Designing a minibinder against polyhydroxyalkanoic acid synthase

The surface covered by this 80-residue minibinder is a largely hydrophobic helical stretch of polyhydroxyalkanoic acid synthase from Hyphomicrobiales, together with a neighboring loop and the start of the chain. All structures and binding effects described here were computed, and none was measured.

Target sequence: MSRNITLSFPHGMTAPEAQQKADAGIRKVFTQYQDKLSSHDIRWTGSHADISVGALGQSLSGTLDIDATNAVVTVALPWLLAPLADKIEGFLKNQGQILLEKK

Starting binder sequence: SPPTAAEYRRQARVLRASYFILRRLDPDSSTREFFREMRREAAREPGREAYLRMVDGIEAEADPGTLARPRVRFLEFFPN

Predicted starting complex, target first:
């Protein structure tokens, strides 16, 4: 079983602008943590992204969906990471607010 | 069905890493609560008997007195 995290960030810009910022921000995080990641990928289909990272011999996956008003992030956590869920959620909230929210 | 020996070892490494990451991020967190939560999660997995043994073994290693014991102990929780 996995625990799912879902977060929504109102972005206050155009959807293409939000997508550009999200892509740049995610790639910046990949670069910042690259020595701790065995793999990382982000693949866009329109305004939808499939995101994956490998770390600690574990693969983590998530999605990002950008519409006219919100960016919606989902992350599926394997059971082995369940105790970290609140810390991971807090990290994602902070990153999304910095990156996408204008205030 | 139970995990293969290779998958068991991989997942045990992830569980141990999760413990140390949480303790580093939140040193005041409860070791007892961490392992109680891990047991709840393990009980929902296919092959739960193996995973419950894994959690018990890693808890024994997380005890400060247990950390002085041989690493062979960690490996003894493999099903094979």
């Amino acid at each position: 079983m996995s625990r799912n995290i879902t977060l929504s960030f109102p972005h206050g810009m155009t959807a293409p602008e939000a997508q550009q910022k999200a892509d740049a921000g995610i790639r910046k995080v990949f670069t910042q943590y690259q020595d701790k990641l065995s793999s990382h990928d982000i693949r866009w289909t329109g305004s939808h992204a499939d995101i994956s990272v490998g770390a600690l011999g574990q693969s983590l996956s998530g999605t990002l969906d950008i519409d006219a008003t919100n960016a919606v992030v989902t992350v599926a956590l394997p059971w082995l990471l369940a105790p970290l869920a609140d810390k991971i959620e807090g990290f994602l909230k902070n990153q999304g607010q910095i990156l996408l929210e204008k205030k | 069905s139970p995990p293969t020996a290779a998958e068991y070892r991989r997942q045990a490494r992830v569980l141990r890493a999760s413990y140390f990451i949480l303790r580093r991020l939140d040193p005041d967190s409860s070791t007892r609560e961490f392992f109680r939560e891990m047991r709840r999660e393990a009980a929902r997995e296919p092959g739960r008997e193996a995973y419950l043994r894994m959690v018990d073994g890693i808890e024994a290693e997380a005890d400060p007195g247990t950390l002085a014991r041989p690493r062979v102990r960690f490996l003894e929780f493999f099903p094979n």

The target's helical stretch ran from W79 to K87, with L56, G57 and Q58 beside it and M1 and R3 nearby. Each design carried one mutation and was compared with the reference, the best binder so far, which at first was the starting sequence.

The first mutation, E41->R, replaced a glutamate in the binder's second helix that lay against the target's W79 and A82. It was predicted to impair binding severely. No reliable binding arrangement emerged, perhaps because a long, positive side chain was unwelcome so near the target's R3.

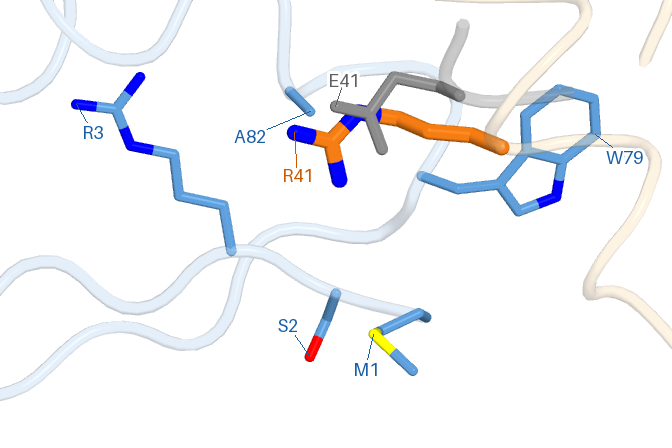
E41->R near the target's R3, W79 and A82, with the old side chain in gray, the new one in orange and target residues in blue. Here and below, any dashes link polar atoms that lie close in one sampled model; only those that persist from model to model count as bonds in the text.

E45->R changed a binder loop residue that touched the target's W79 and hydrogen bonded to the backbone of its M1. The prediction was for impaired binding. Arginine still reached W79, but the M1 bond disappeared, as did the bond from the binder's R10 to the target's G57. Arginine probably could not replace glutamate as a hydrogen bond acceptor.

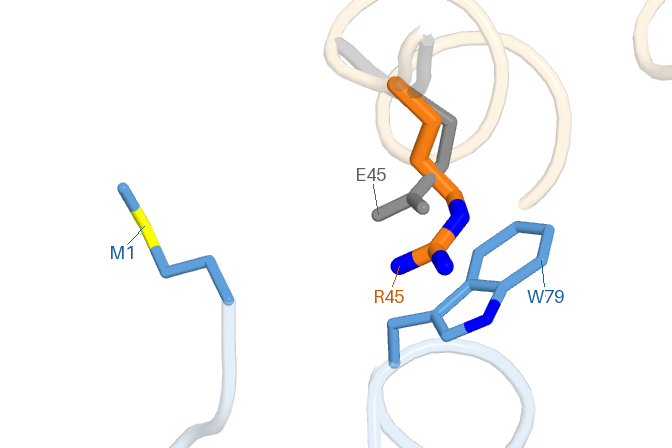
E45->R with the target's M1 and W79, the old binder overlaid on the new pose.

In the binder's first helix, L22->A shortened a side chain that rested on the target's L84 and K87. This was predicted to be harmful. Alanine only grazed L84, suggesting that leucine's reach was needed to cover this hydrophobic surface.

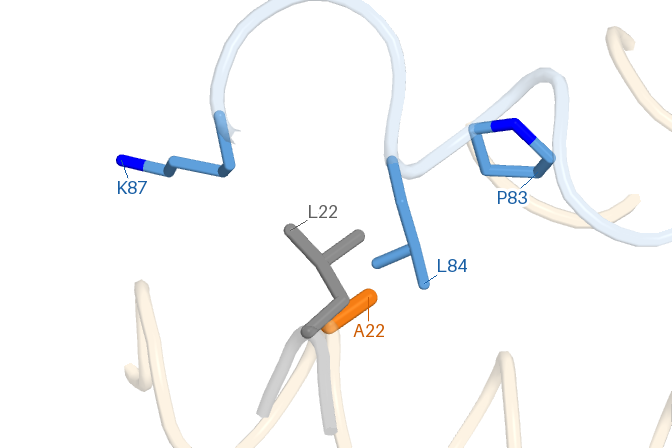
L22->A beside the target's P83, L84 and K87.

The binder's E37, in the second helix, formed a salt bridge with the target's R3 and leaned on P83. E37->D, which kept the charge, was predicted to impair binding. Aspartate made no lasting contact with the target, and the binder's L22 lost touch with K87. Being one carbon shorter apparently left the charge out of reach of R3.

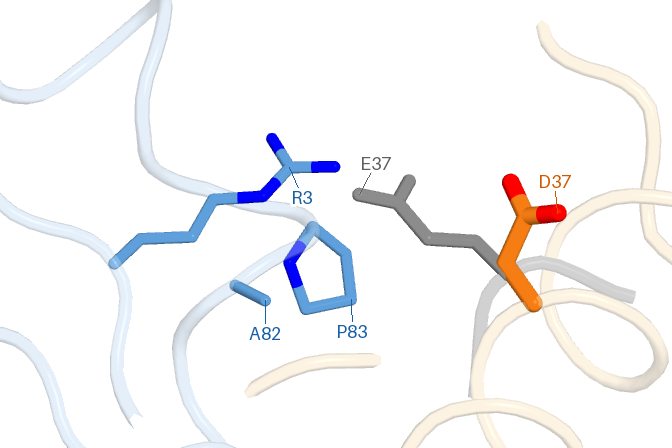
E37->D with the target's R3, A82 and P83.

D26->Q neutralized a binder loop residue that lay against the target's K87 and formed a salt bridge with it. The change was predicted to be very harmful. The binder could not be placed with confidence, possibly because an amide was a poor substitute for the charge opposite the lysine.

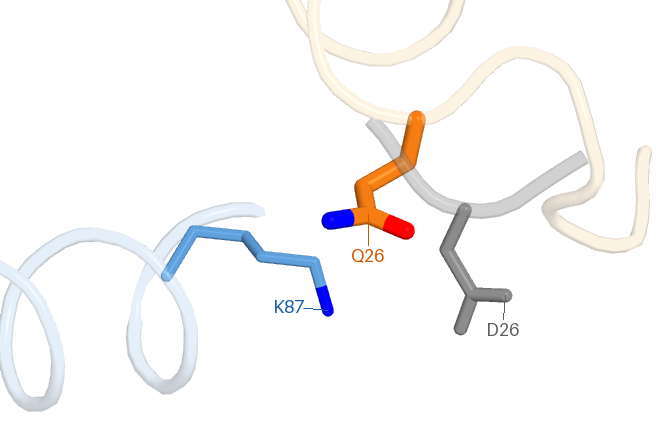
D26->Q and the target's K87.

E45->V put a small hydrophobic residue in place of the binder glutamate that contacted the target's M1 and W79. Predicted binding was impaired. Like arginine, valine kept the W79 contact while the bonds to M1 and from R10 to G57 were lost. Touching the tryptophan was evidently not enough without glutamate's polar tip.

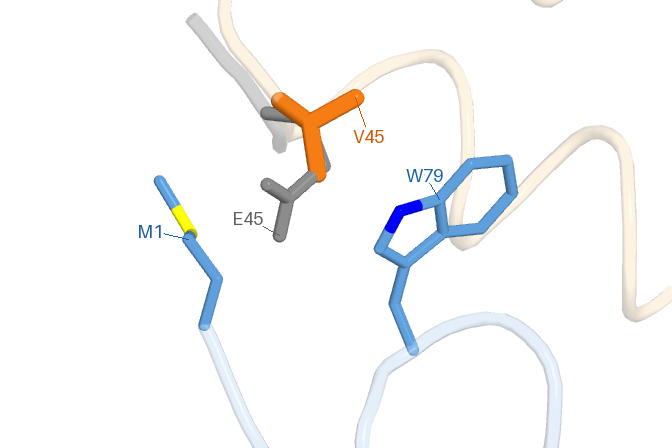
E45->V beside the target's M1 and W79.

From the binder's first helix, R10 hydrogen bonded to the target's Q58 and the backbone of G57. R10->Y was predicted to impair binding greatly. The complex had no dependable pose, and a rigid ring with a hydroxyl probably could not reproduce the bonds of a flexible arginine.

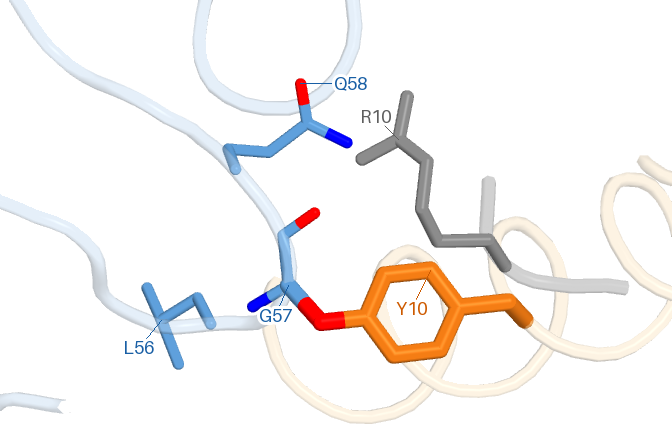
R10->Y next to the target's L56, G57 and Q58.

Two turns along that helix, S18->R replaced a serine that hydrogen bonded to the backbone of the target's L80. It was predicted to do substantial harm, and no convincing complex formed. Serine sat close against the target, where a large, charged side chain likely had no room.

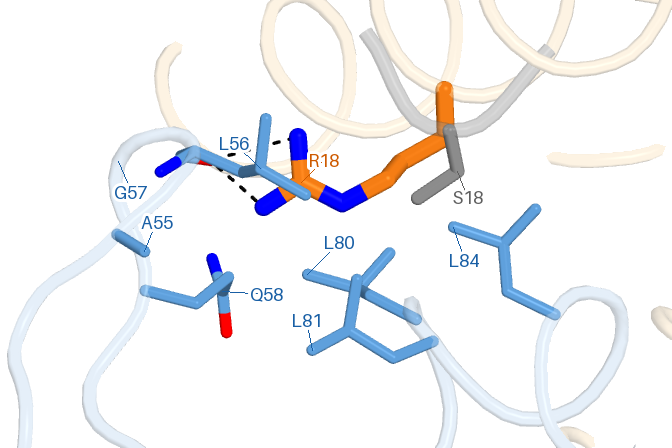
S18->R among the target's L56, L80, L81 and L84.

D26->W exchanged the binder's salt bridge partner for the target's K87 with a bulky aromatic residue. This was predicted to impair binding. Tryptophan lay against K87 without a salt bridge, and the binder shifted. Its L15, A17 and L25 picked up the target's L80, Q58 and K36, respectively, while R10 let go of G57, L25 of K87 and M38 of W79. As with glutamine, the missing charge may have mattered.

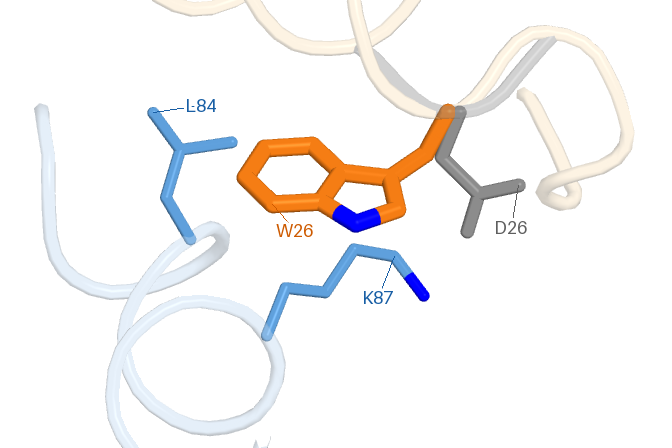
D26->W with the target's L84 and K87, the old binder overlaid on the new pose.

E41->Q kept the shape but removed the charge of the binder residue resting on the target's W79 and A82. The mutation was predicted to be harmful. Glutamine retained only W79, and the binder's E37 slipped off P83, although its Q11 gained a bond to Q58 and its R44 reached M1. With a neutral residue costing less than a positive one, this position seemed to prefer negative charge.

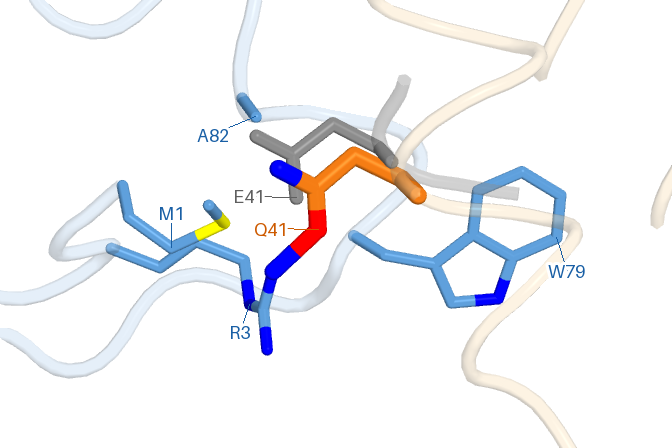
E41->Q near the target's M1, R3, W79 and A82.

The binder's V14, in the first helix, nestled against the target's Q58 and L80. V14->T was predicted to improve binding, and this design became the reference. Threonine kept those contacts and added hydrogen bonds to Q58 and the backbone of L56. Nearby, the binder's Q11 bonded to Q58 and its L15 met L80. Threonine is shaped much like valine, so it probably preserved the fit while offering a hydroxyl to polar groups that valine could only cover.

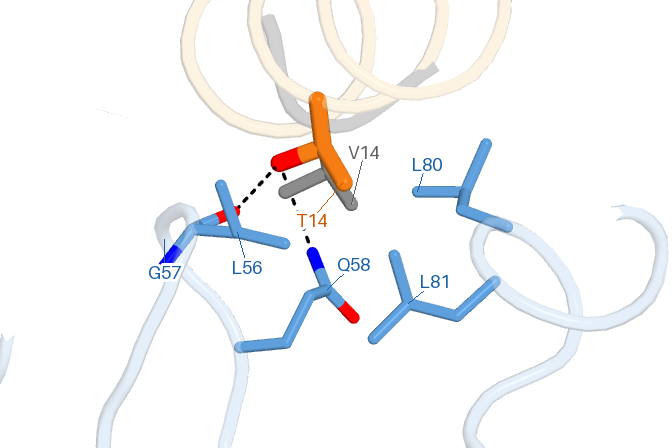
V14->T with the target's L56, G57, Q58 and L80.

A42->D introduced a charge in the binder's second helix, where alanine sat against the target's W79. A large loss of binding was predicted. No trustworthy pose was found, plausibly because pressing a carboxylate against the tryptophan would strip it of water without supplying an opposite charge.

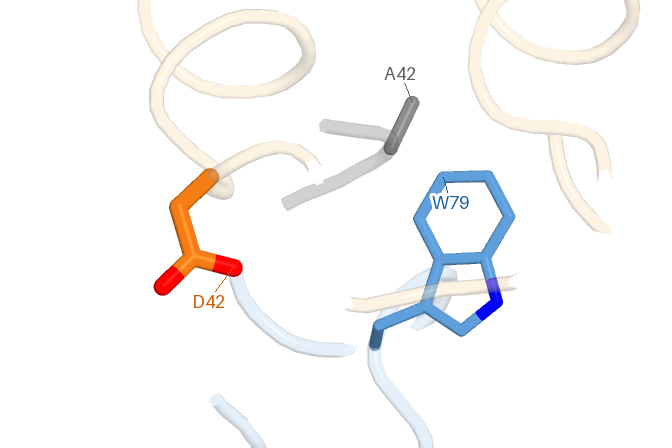
A42->D and the target's W79, the variant overlaid on the earlier design's pose.

S18->T added a methyl group to the binder serine bonded to the backbone of the target's L80. This was predicted to be helpful, and the new reference carried it along with V14->T. Threonine held the hydrogen bond and also touched P83 and L84. The site apparently had room for a little hydrophobic bulk, though not for arginine.

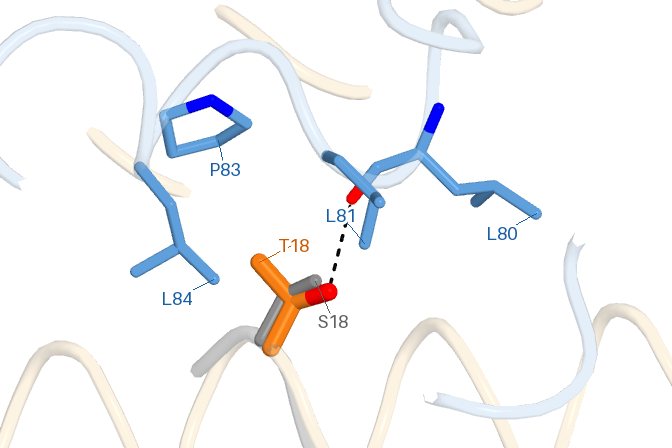
S18->T among the target's L80, L81, P83 and L84.

F34->Y added a hydroxyl to a ring in the binder's second helix that lay on the target's P83. It was predicted to impair binding sharply. Tyrosine still touched P83, the binder's R10 lost its packing against G57, and its D26 regained the K87 salt bridge, which the reference no longer showed. These contacts did not explain so large an effect.

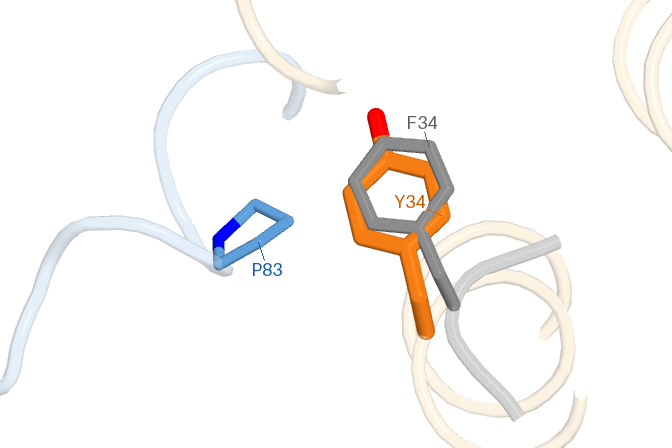
F34->Y against the target's P83.

G47->K altered a binder loop position with no regular target contact. The mutation was predicted to be harmless but no real gain, so it was not kept. Lysine likewise stayed clear of the target, which probably explained the tolerance, although the binder's E41 regained contact with A82.

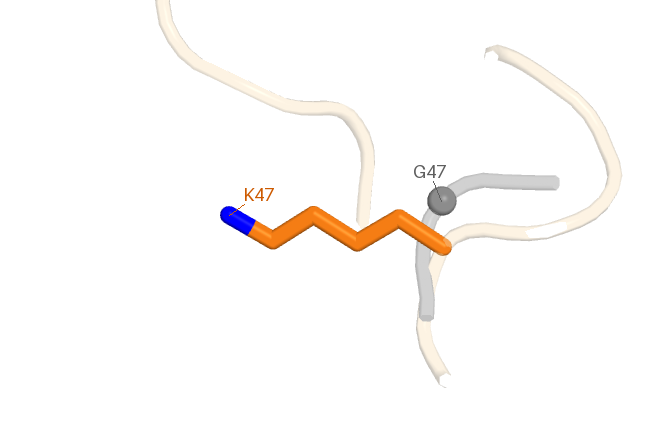
G47->K, with no target residue close enough to draw.

Near the binder's C-terminus, F77->L replaced a loop residue that also had no sustained target contact. Predicted binding was essentially unchanged, and the reference stayed the same. Leucine made no consistent contact either, suggesting that this position contributed little to the interface.

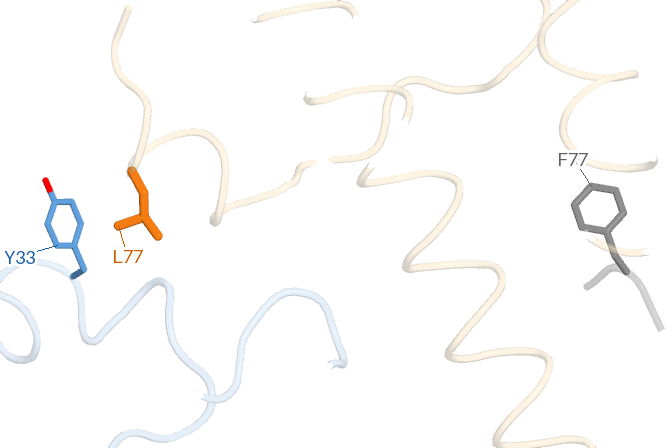
F77->L and the target's Y33, the old binder overlaid on the new pose.

E37->K reversed the charge of the binder residue that paired with the target's R3 and touched P83. It was predicted to be harmful. Lysine kept neither contact, and the binder's R10 stopped packing against G57, while its E41 reached A82. Together with the aspartate design, this suggested that the position needed both negative charge and glutamate's length.

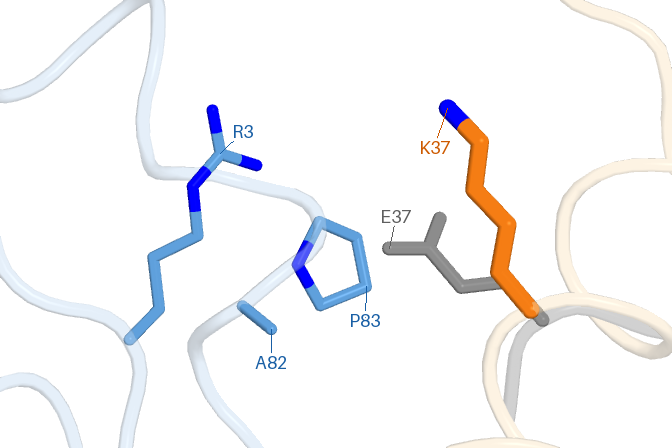
E37->K with the target's R3, A82 and P83.

The best design overall combined V14->T and S18->T. It was predicted to bind much better than the starting binder, and its interface was modelled with confidence.

Final binder sequence: SPPTAAEYRRQARTLRATYFILRRLDPDSSTREFFREMRREAAREPGREAYLRMVDGIEAEADPGTLARPRVRFLEFFPN

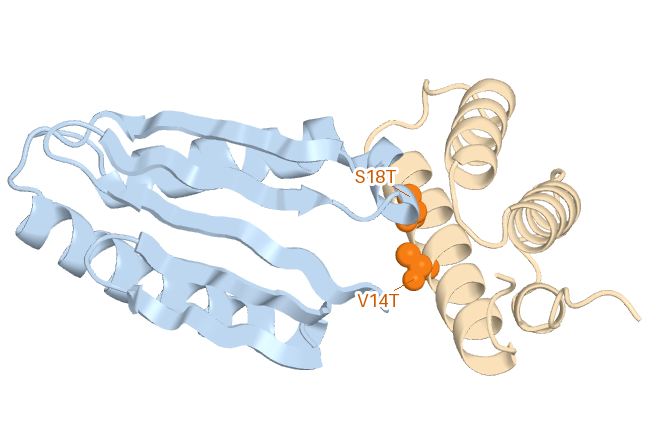
The final complex, with the target in pale blue, the binder in pale orange and the side chains of V14->T and S18->T as orange spheres.

The predictions favored small side chains that could both pack and hydrogen bond where the binder's first helix met the target: threonine at 14 for L56, Q58 and L80, and threonine at 18 for L80, P83 and L84. Around these, they favored the binder's R10 for the target's G57 backbone, L22 for L84, F34 for P83 and the small, nonpolar A42 for W79.

They also favored acidic binder residues at the edges, most clearly E37 opposite the target's R3. D26, E41 and E45 were best left alone too, although those mutations were tested only in the starting binder, and the final model lacked the bonds from D26 to K87 and from E45 to M1. The changes to avoid, according to the predictions, were removing or reversing those charges, shortening L22 or E37, putting tyrosine at 10 or 34, and forcing a charged side chain into the close quarters at 18 or 42.